How does a helical binder grip a surface where charged, polar and aromatic groups sit side by side? That is the problem posed by this site on a Mur ligase C-terminal domain-containing protein from Verrucomicrobiales. Strands, loops and a helix come together here, and any polar group the binder covers needs a partner to replace the water it loses.

The target sequence: MRRFEWNGIIIFDDTYNANPESMAAALETLADIPVQNGARRIAVLGRMAEQGEHAPAAHRRTGELAASRGITVLAVGEGAEEIANGSESSQHFPDIESASEWLTSGCRAGDVVLFKGSRSAAIERVMNSAFPRN

The starting design, a 92-residue minibinder: GDEEKAERKARRKAFAQEAQEKLDEIRQKIAERRERFGGREAELNGELQARVDRLQDKVDNVFGRAIAGQASDEEMDAVLRELDELIEEASQ

Modelled complex:
Amino acid sequence: MRRFEWNGIIIFDDTYNANPESMAAALETLADIPVQNGARRIAVLGRMAEQGEHAPAAHRRTGELAASRGITVLAVGEGAEEIANGSESSQHFPDIESASEWLTSGCRAGDVVLFKGSRSAAIERVMNSAFPRN
Amino acid sequence: GDEEKAERKARRKAFAQEAQEKLDEIRQKIAERRERFGGREAELNGELQARVDRLQDKVDNVFGRAIAGQASDEEMDAVLRELDELIEEASQ
């Protein structure tokens, strides 16, 4: 998990891979990060690979965990739909562009954003689009 | 056409900016109340805090649905009115 800042937004890059245990650990870490009043904890999550018939339940449990900890979830891409359950602020975005628009227009200084998904989910593309490094 | 898409994008961007400014204002007013009253109005200030947190979630959801073409201008305007009402309540 790598950390950087972009215009006062704290970003955790955990986009190498994901499984149910690493998702849970990353979300608990995010939940424990102190934020100022009004700042949000945001998780941009792609699908977990190689879950077989357990995929729907594993993705749903991930979303439920995030919701139970007050984390705003952007579930991104094919296979991530079940993660978006759990709160009114949690949503599925079918593509990188939609998720990036939400982040660029909706994030503010003080927000903390976690990016995580399987290698095939390519969640780093959302991160790089929304928070481009020079 | 392209002009209509650009107008919708500008509208939802303006909504996101305006809504967040109002949310920030509400939170600032709650903080001012806590400083002024200390713990004396903790229950009311707690209720105001819960309400602004719920409105934050609603703003986040409406903005995401607007990006997907699934939220009307009326929904966005209604959320902004709810925010204005809470600003007024938090100002007392």

All structures here are computed, and every verdict on binding is a prediction from a modeled interface, not a measurement. Substitutions are always in the binder, and each variant is compared with the working design, the best one so far.

Problem: D60, in the binder's second helix, forms a salt bridge with target R40, rests against W102, and hydrogen-bonds through its backbone to Q91 and W102. In what direction, if any, would D60S move predicted binding?

Solution: Sharply downward. No convincing bound arrangement emerges. Serine is short and uncharged, so it probably leaves R40 without its partner.

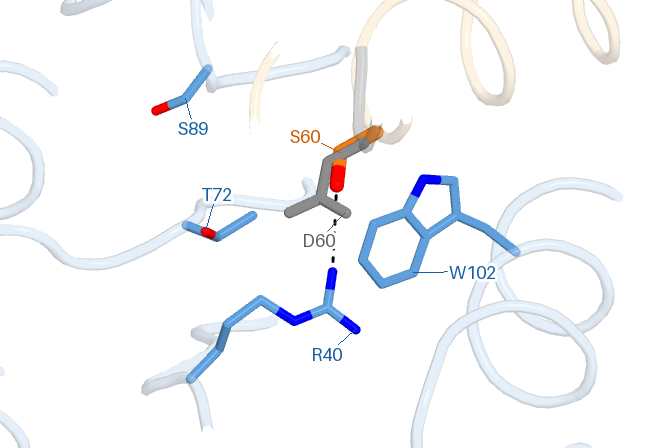
D60S near target R40 and W102, with the old side chain in gray, the new one in orange and target residues in blue. In every panel, a dashed line is a polar contact in that particular model; some don't hold up in repeat predictions, and the text doesn't count them.

Problem: I67, further along that helix, lies against S98, E101 and W102 of the target's helix. Good or bad for predicted binding: I67V?

Solution: Very bad. Valine keeps S98 and E101 but no longer reaches W102, and binder R27 loses touch with target N37. Isoleucine's extra carbon likely supplies valuable hydrophobic contact with the tryptophan.

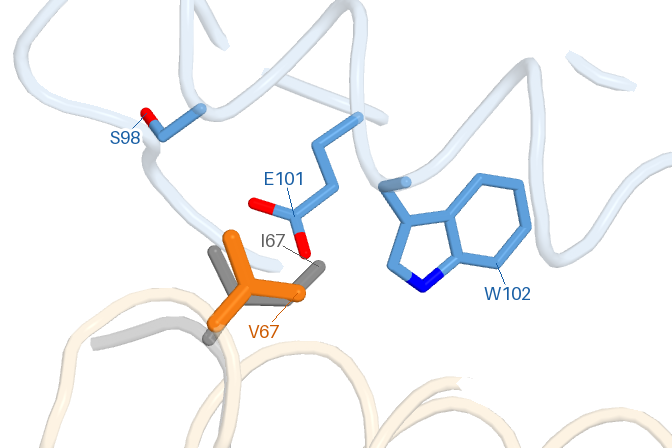
I67V beside target S98, E101 and W102.

Problem: Binder D57 sits against S89 in a target loop. Does D57Q improve predicted binding?

Solution: Yes, and the working design now carries Q57. Glutamine also touches S89, while binder R27 slips off target N37, so the contacts do not explain the gain. Removing a negative charge near target E88 may help.

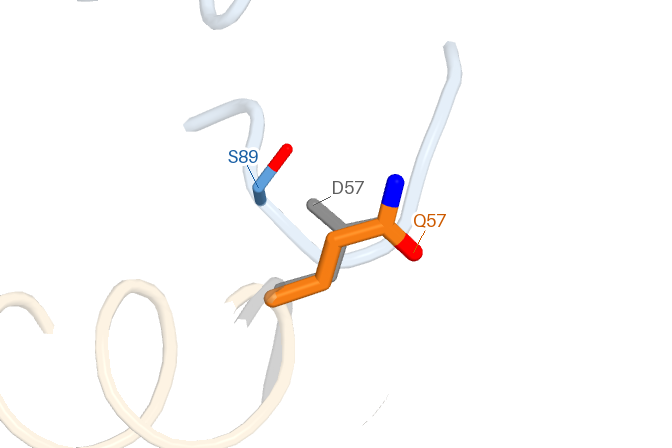
D57Q beside target S89.

Problem: Binder D60 pairs with target R40, and the backbone of binder R65 hydrogen-bonds to target Q91. For D60E/R65E, which way does modeled binding go?

Solution: Far downward, with no reliable placement on the target. A longer acid may fit poorly at 60, and the charge reversal at 65 may be unwelcome, but this variant cannot separate the two.

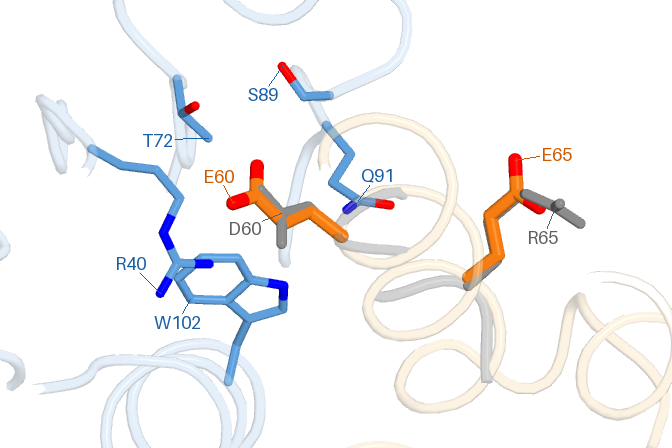
D60E/R65E laid onto the earlier design's pose, near target R40, Q91 and W102.

Problem: D24, in the binder's first helix, forms a salt bridge with target R108, while Q57 touches target S89. Where would D24K/Q57A move predicted binding, if anywhere?

Solution: Downward. Neither new residue holds a lasting contact. Lysine cannot pair with arginine, and alanine seems too short to reach S89, so either could be responsible.

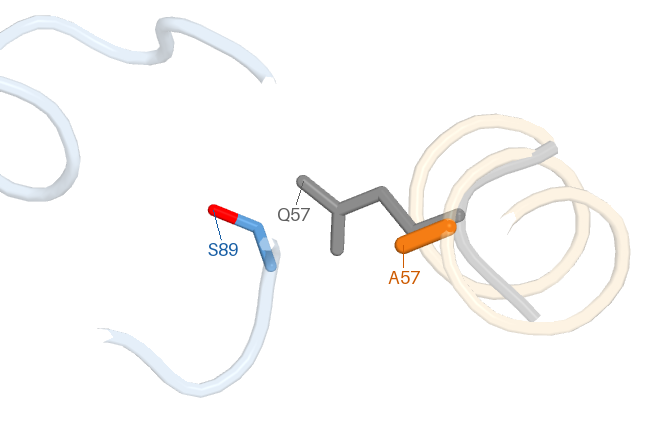
The Q57A substitution beside target S89.

Problem: Binder R27 touches target G38 and sits near the like charge of R108, while R65 offers its backbone to target Q91. Is R27S/R65L good or bad for predicted binding?

Solution: Bad. S27 falls out of contact and L65 only grazes Q91, although binder Q56 gains a hydrogen bond to target R108. The lost contacts may outweigh any relief from repulsion.

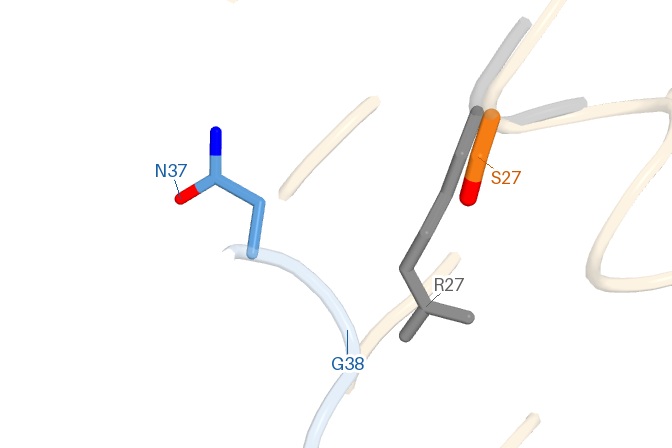
The R27S substitution near target N37 and G38.

Problem: Binder D60 meets target R40, Q91 and W102. Does D60E on its own improve modeled binding?

Solution: No, it makes it much worse. Glutamate keeps the R40 salt bridge and stays against W102, but the backbone hydrogen bond to W102 disappears. Binder Q56 gains one to the backbone of target G38. Given the serine result, this spot seems to need both aspartate's charge and its length.

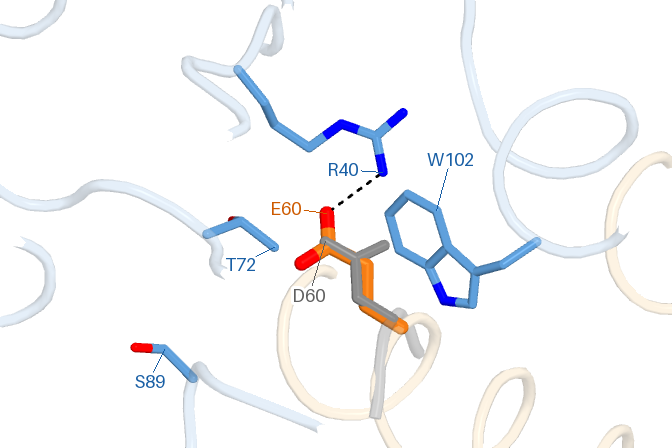
D60E near target R40 and W102.

Problem: Binder R12 forms a salt bridge with target E101, and N61 hydrogen-bonds to the backbone of target E88. For R12N/N61Q, what is the direction of any predicted change?

Solution: There is essentially none, so the working design stands. N12 hardly reaches E101, while Q61 bonds to the target backbone at E88, S89 and S90 and touches Q91. Smaller contacts shift too, and binder R65 loses its bond to target Q91. Gains and losses may cancel.

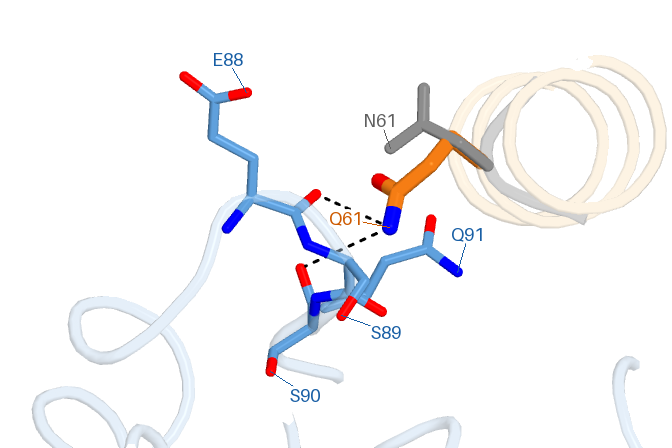
The N61Q substitution beside target E88, S89, S90 and Q91.

Problem: With Q57 in place, binder I67 still touches target S98, E101 and W102. In what direction, if any, would I67V move predicted binding in this background?

Solution: Steeply downward again. Valine once more misses W102, this time with no other contact lost, which strengthens the case that reaching the tryptophan matters.

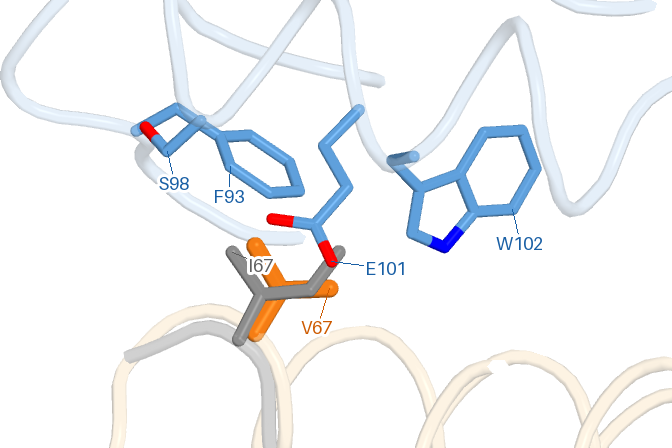
I67V among target F93, S98, E101 and W102.

Problem: Binder Q57 rests on target S89. Good or bad for modeled binding: Q57F?

Solution: Neither, and Q57 stays. The ring spreads over target G70, T72 and S89. Binder N61 gains a hydrogen bond to target Q91 and R27 regains N37, but the backbones of D60 and R65 lose their bonds to Q91. Glutamine and phenylalanine doing equally well fits the idea that shedding aspartate's charge was what helped.

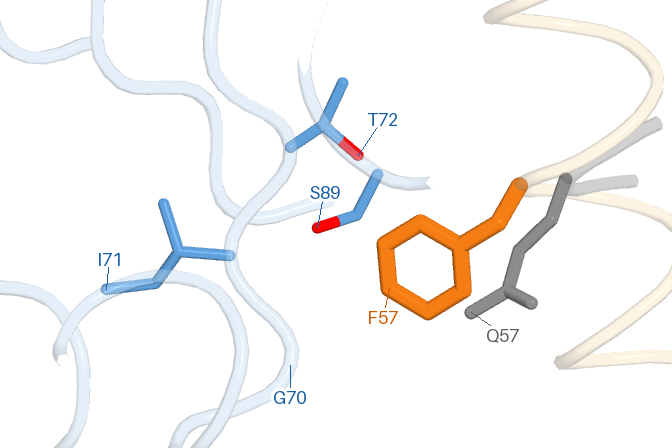
Q57F beside target G70, T72 and S89.

Problem: Binder N61 touches target E88 and hydrogen-bonds to its backbone. Does N61K improve predicted binding?

Solution: Yes, and K61 joins Q57 in the working design. Lysine keeps the hydrogen bond and lies along target Q91, though binder R65 loses its bond there. A positive charge plausibly suits the backbone oxygens and nearby acid of this loop, even without a salt bridge.

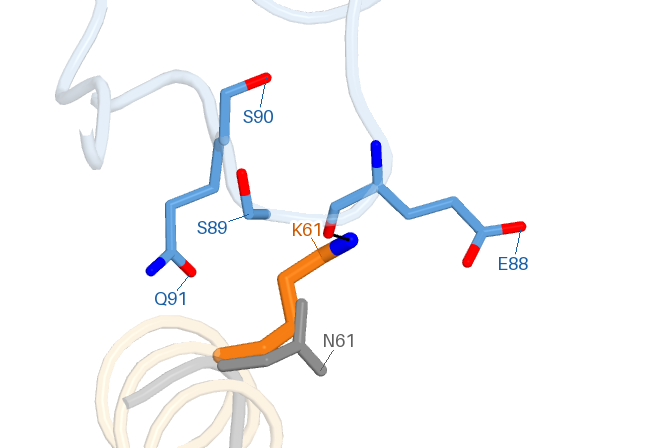
N61K beside target E88, S89, S90 and Q91.

Problem: Q49, in the binder's second helix, hydrogen-bonds to target N37. For Q49E, which way does predicted binding shift, if at all?

Solution: It stays about level, and Q49 is kept. Glutamate makes no persistent contact, suggesting that this bond to a target loop is worth little.

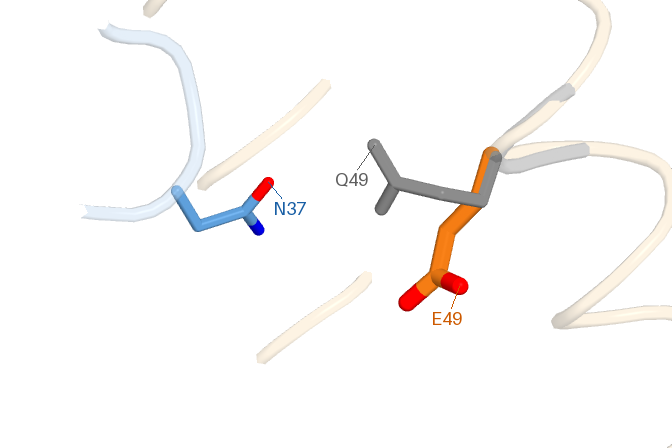
Q49E near target N37.

Problem: Binder K61 bonds to the backbone of target E88 and lies along Q91. In what direction, if any, would K61D move modeled binding?

Solution: Strongly downward. Aspartate loses the bond and only brushes Q91, and a new contact between binder I67 and target F93 does not compensate. Unlike asparagine, glutamine or lysine, its side chain cannot donate a hydrogen bond, and it probably repels E88.

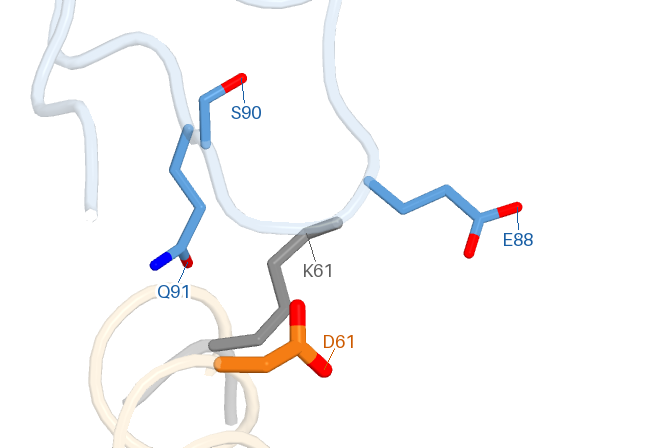
K61D near target E88, S90 and Q91.

Problem: Binder K61 engages target E88 and Q91, while F63 covers target W102 and S105. Is K61L/F63D good or bad for predicted binding?

Solution: Very bad, with no trustworthy complex to inspect. Leucine has no side-chain donor, and aspartate puts a charge where a ring met the tryptophan. Either could do the damage.

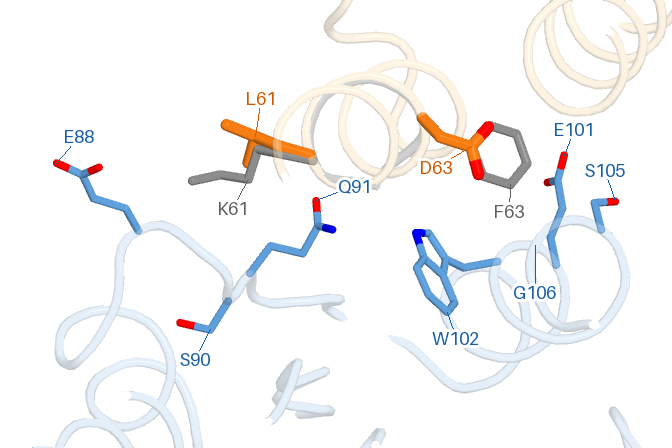
K61L/F63D laid onto the earlier design's pose, near target E88, Q91, W102 and S105.

Problem: Binder F63 and I67 both press on target W102, with F63 also meeting S105 and I67 meeting S98 and E101. Does F63H/I67N improve modeled binding?

Solution: No, it makes it far worse. H63 hydrogen-bonds to W102 and S105, while N67 keeps E101 and W102 but loses S98. Elsewhere, binder A16 reaches target S105 and Q49 releases N37. The new polar bonds probably cannot replace hydrophobic burial, though the blame cannot be divided between the substitutions.

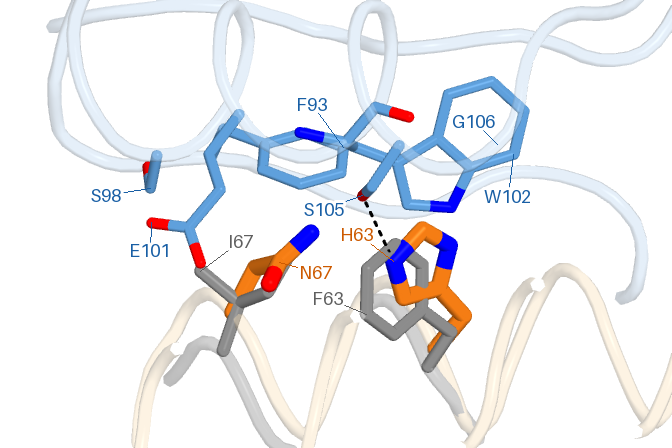
F63H/I67N near target S98, E101, W102 and S105.

Problem: Binder Q20 touches target R108, while A68 has no steady contact. For Q20N/A68K, what is the direction of any predicted change?

Solution: Upward, and both enter the working design. N20 still touches R108, and Q49 lets go of target N37. K68 hydrogen-bonds to the backbone of target H92 and lies across F93 and P94. That added reach is the likelier cause, but neither substitution is tested alone.

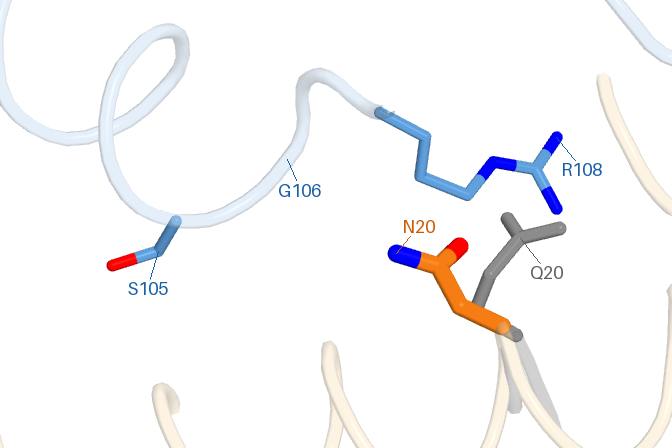
The Q20N substitution near target S105, G106 and R108.

The best design carries Q20N/D57Q/N61K/A68K and is predicted to bind far better than the start, with a confidently modeled interface.

Its sequence: GDEEKAERKARRKAFAQEANEKLDEIRQKIAERRERFGGREAELNGELQARVDRLQQKVDKVFGRAIKGQASDEEMDAVLRELDELIEEASQ

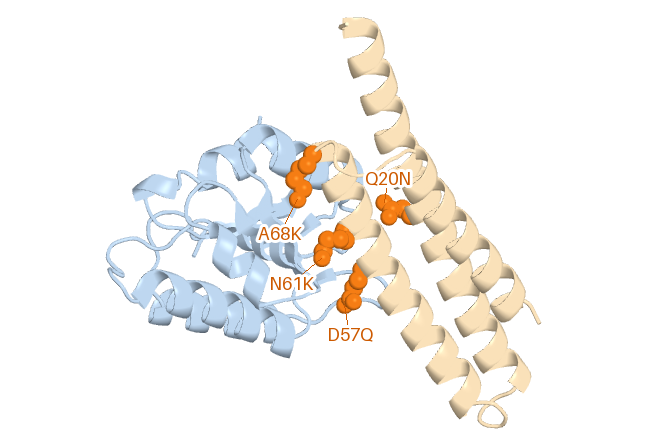
The final complex, with the target in pale blue, the binder in pale orange and side chains that differ from the start as orange spheres.

What does this target want? The predictions favor a second helix anchored by aspartate at 60, paired with target R40, and isoleucine at 67, long enough to reach target W102. They favor lysine at 61 for the E88 loop and a neutral residue such as glutamine at 57. On the weaker evidence of paired substitutions, they also favor phenylalanine at 63 over W102, lysine at 68 by the H92 strand, and keeping D24 opposite R108. Q49's hydrogen bond appears dispensable.

The models argue against serine or glutamate at 60, valine at 67, aspartate at 57 or 61, and making 63 and 67 polar together, even when new hydrogen bonds result.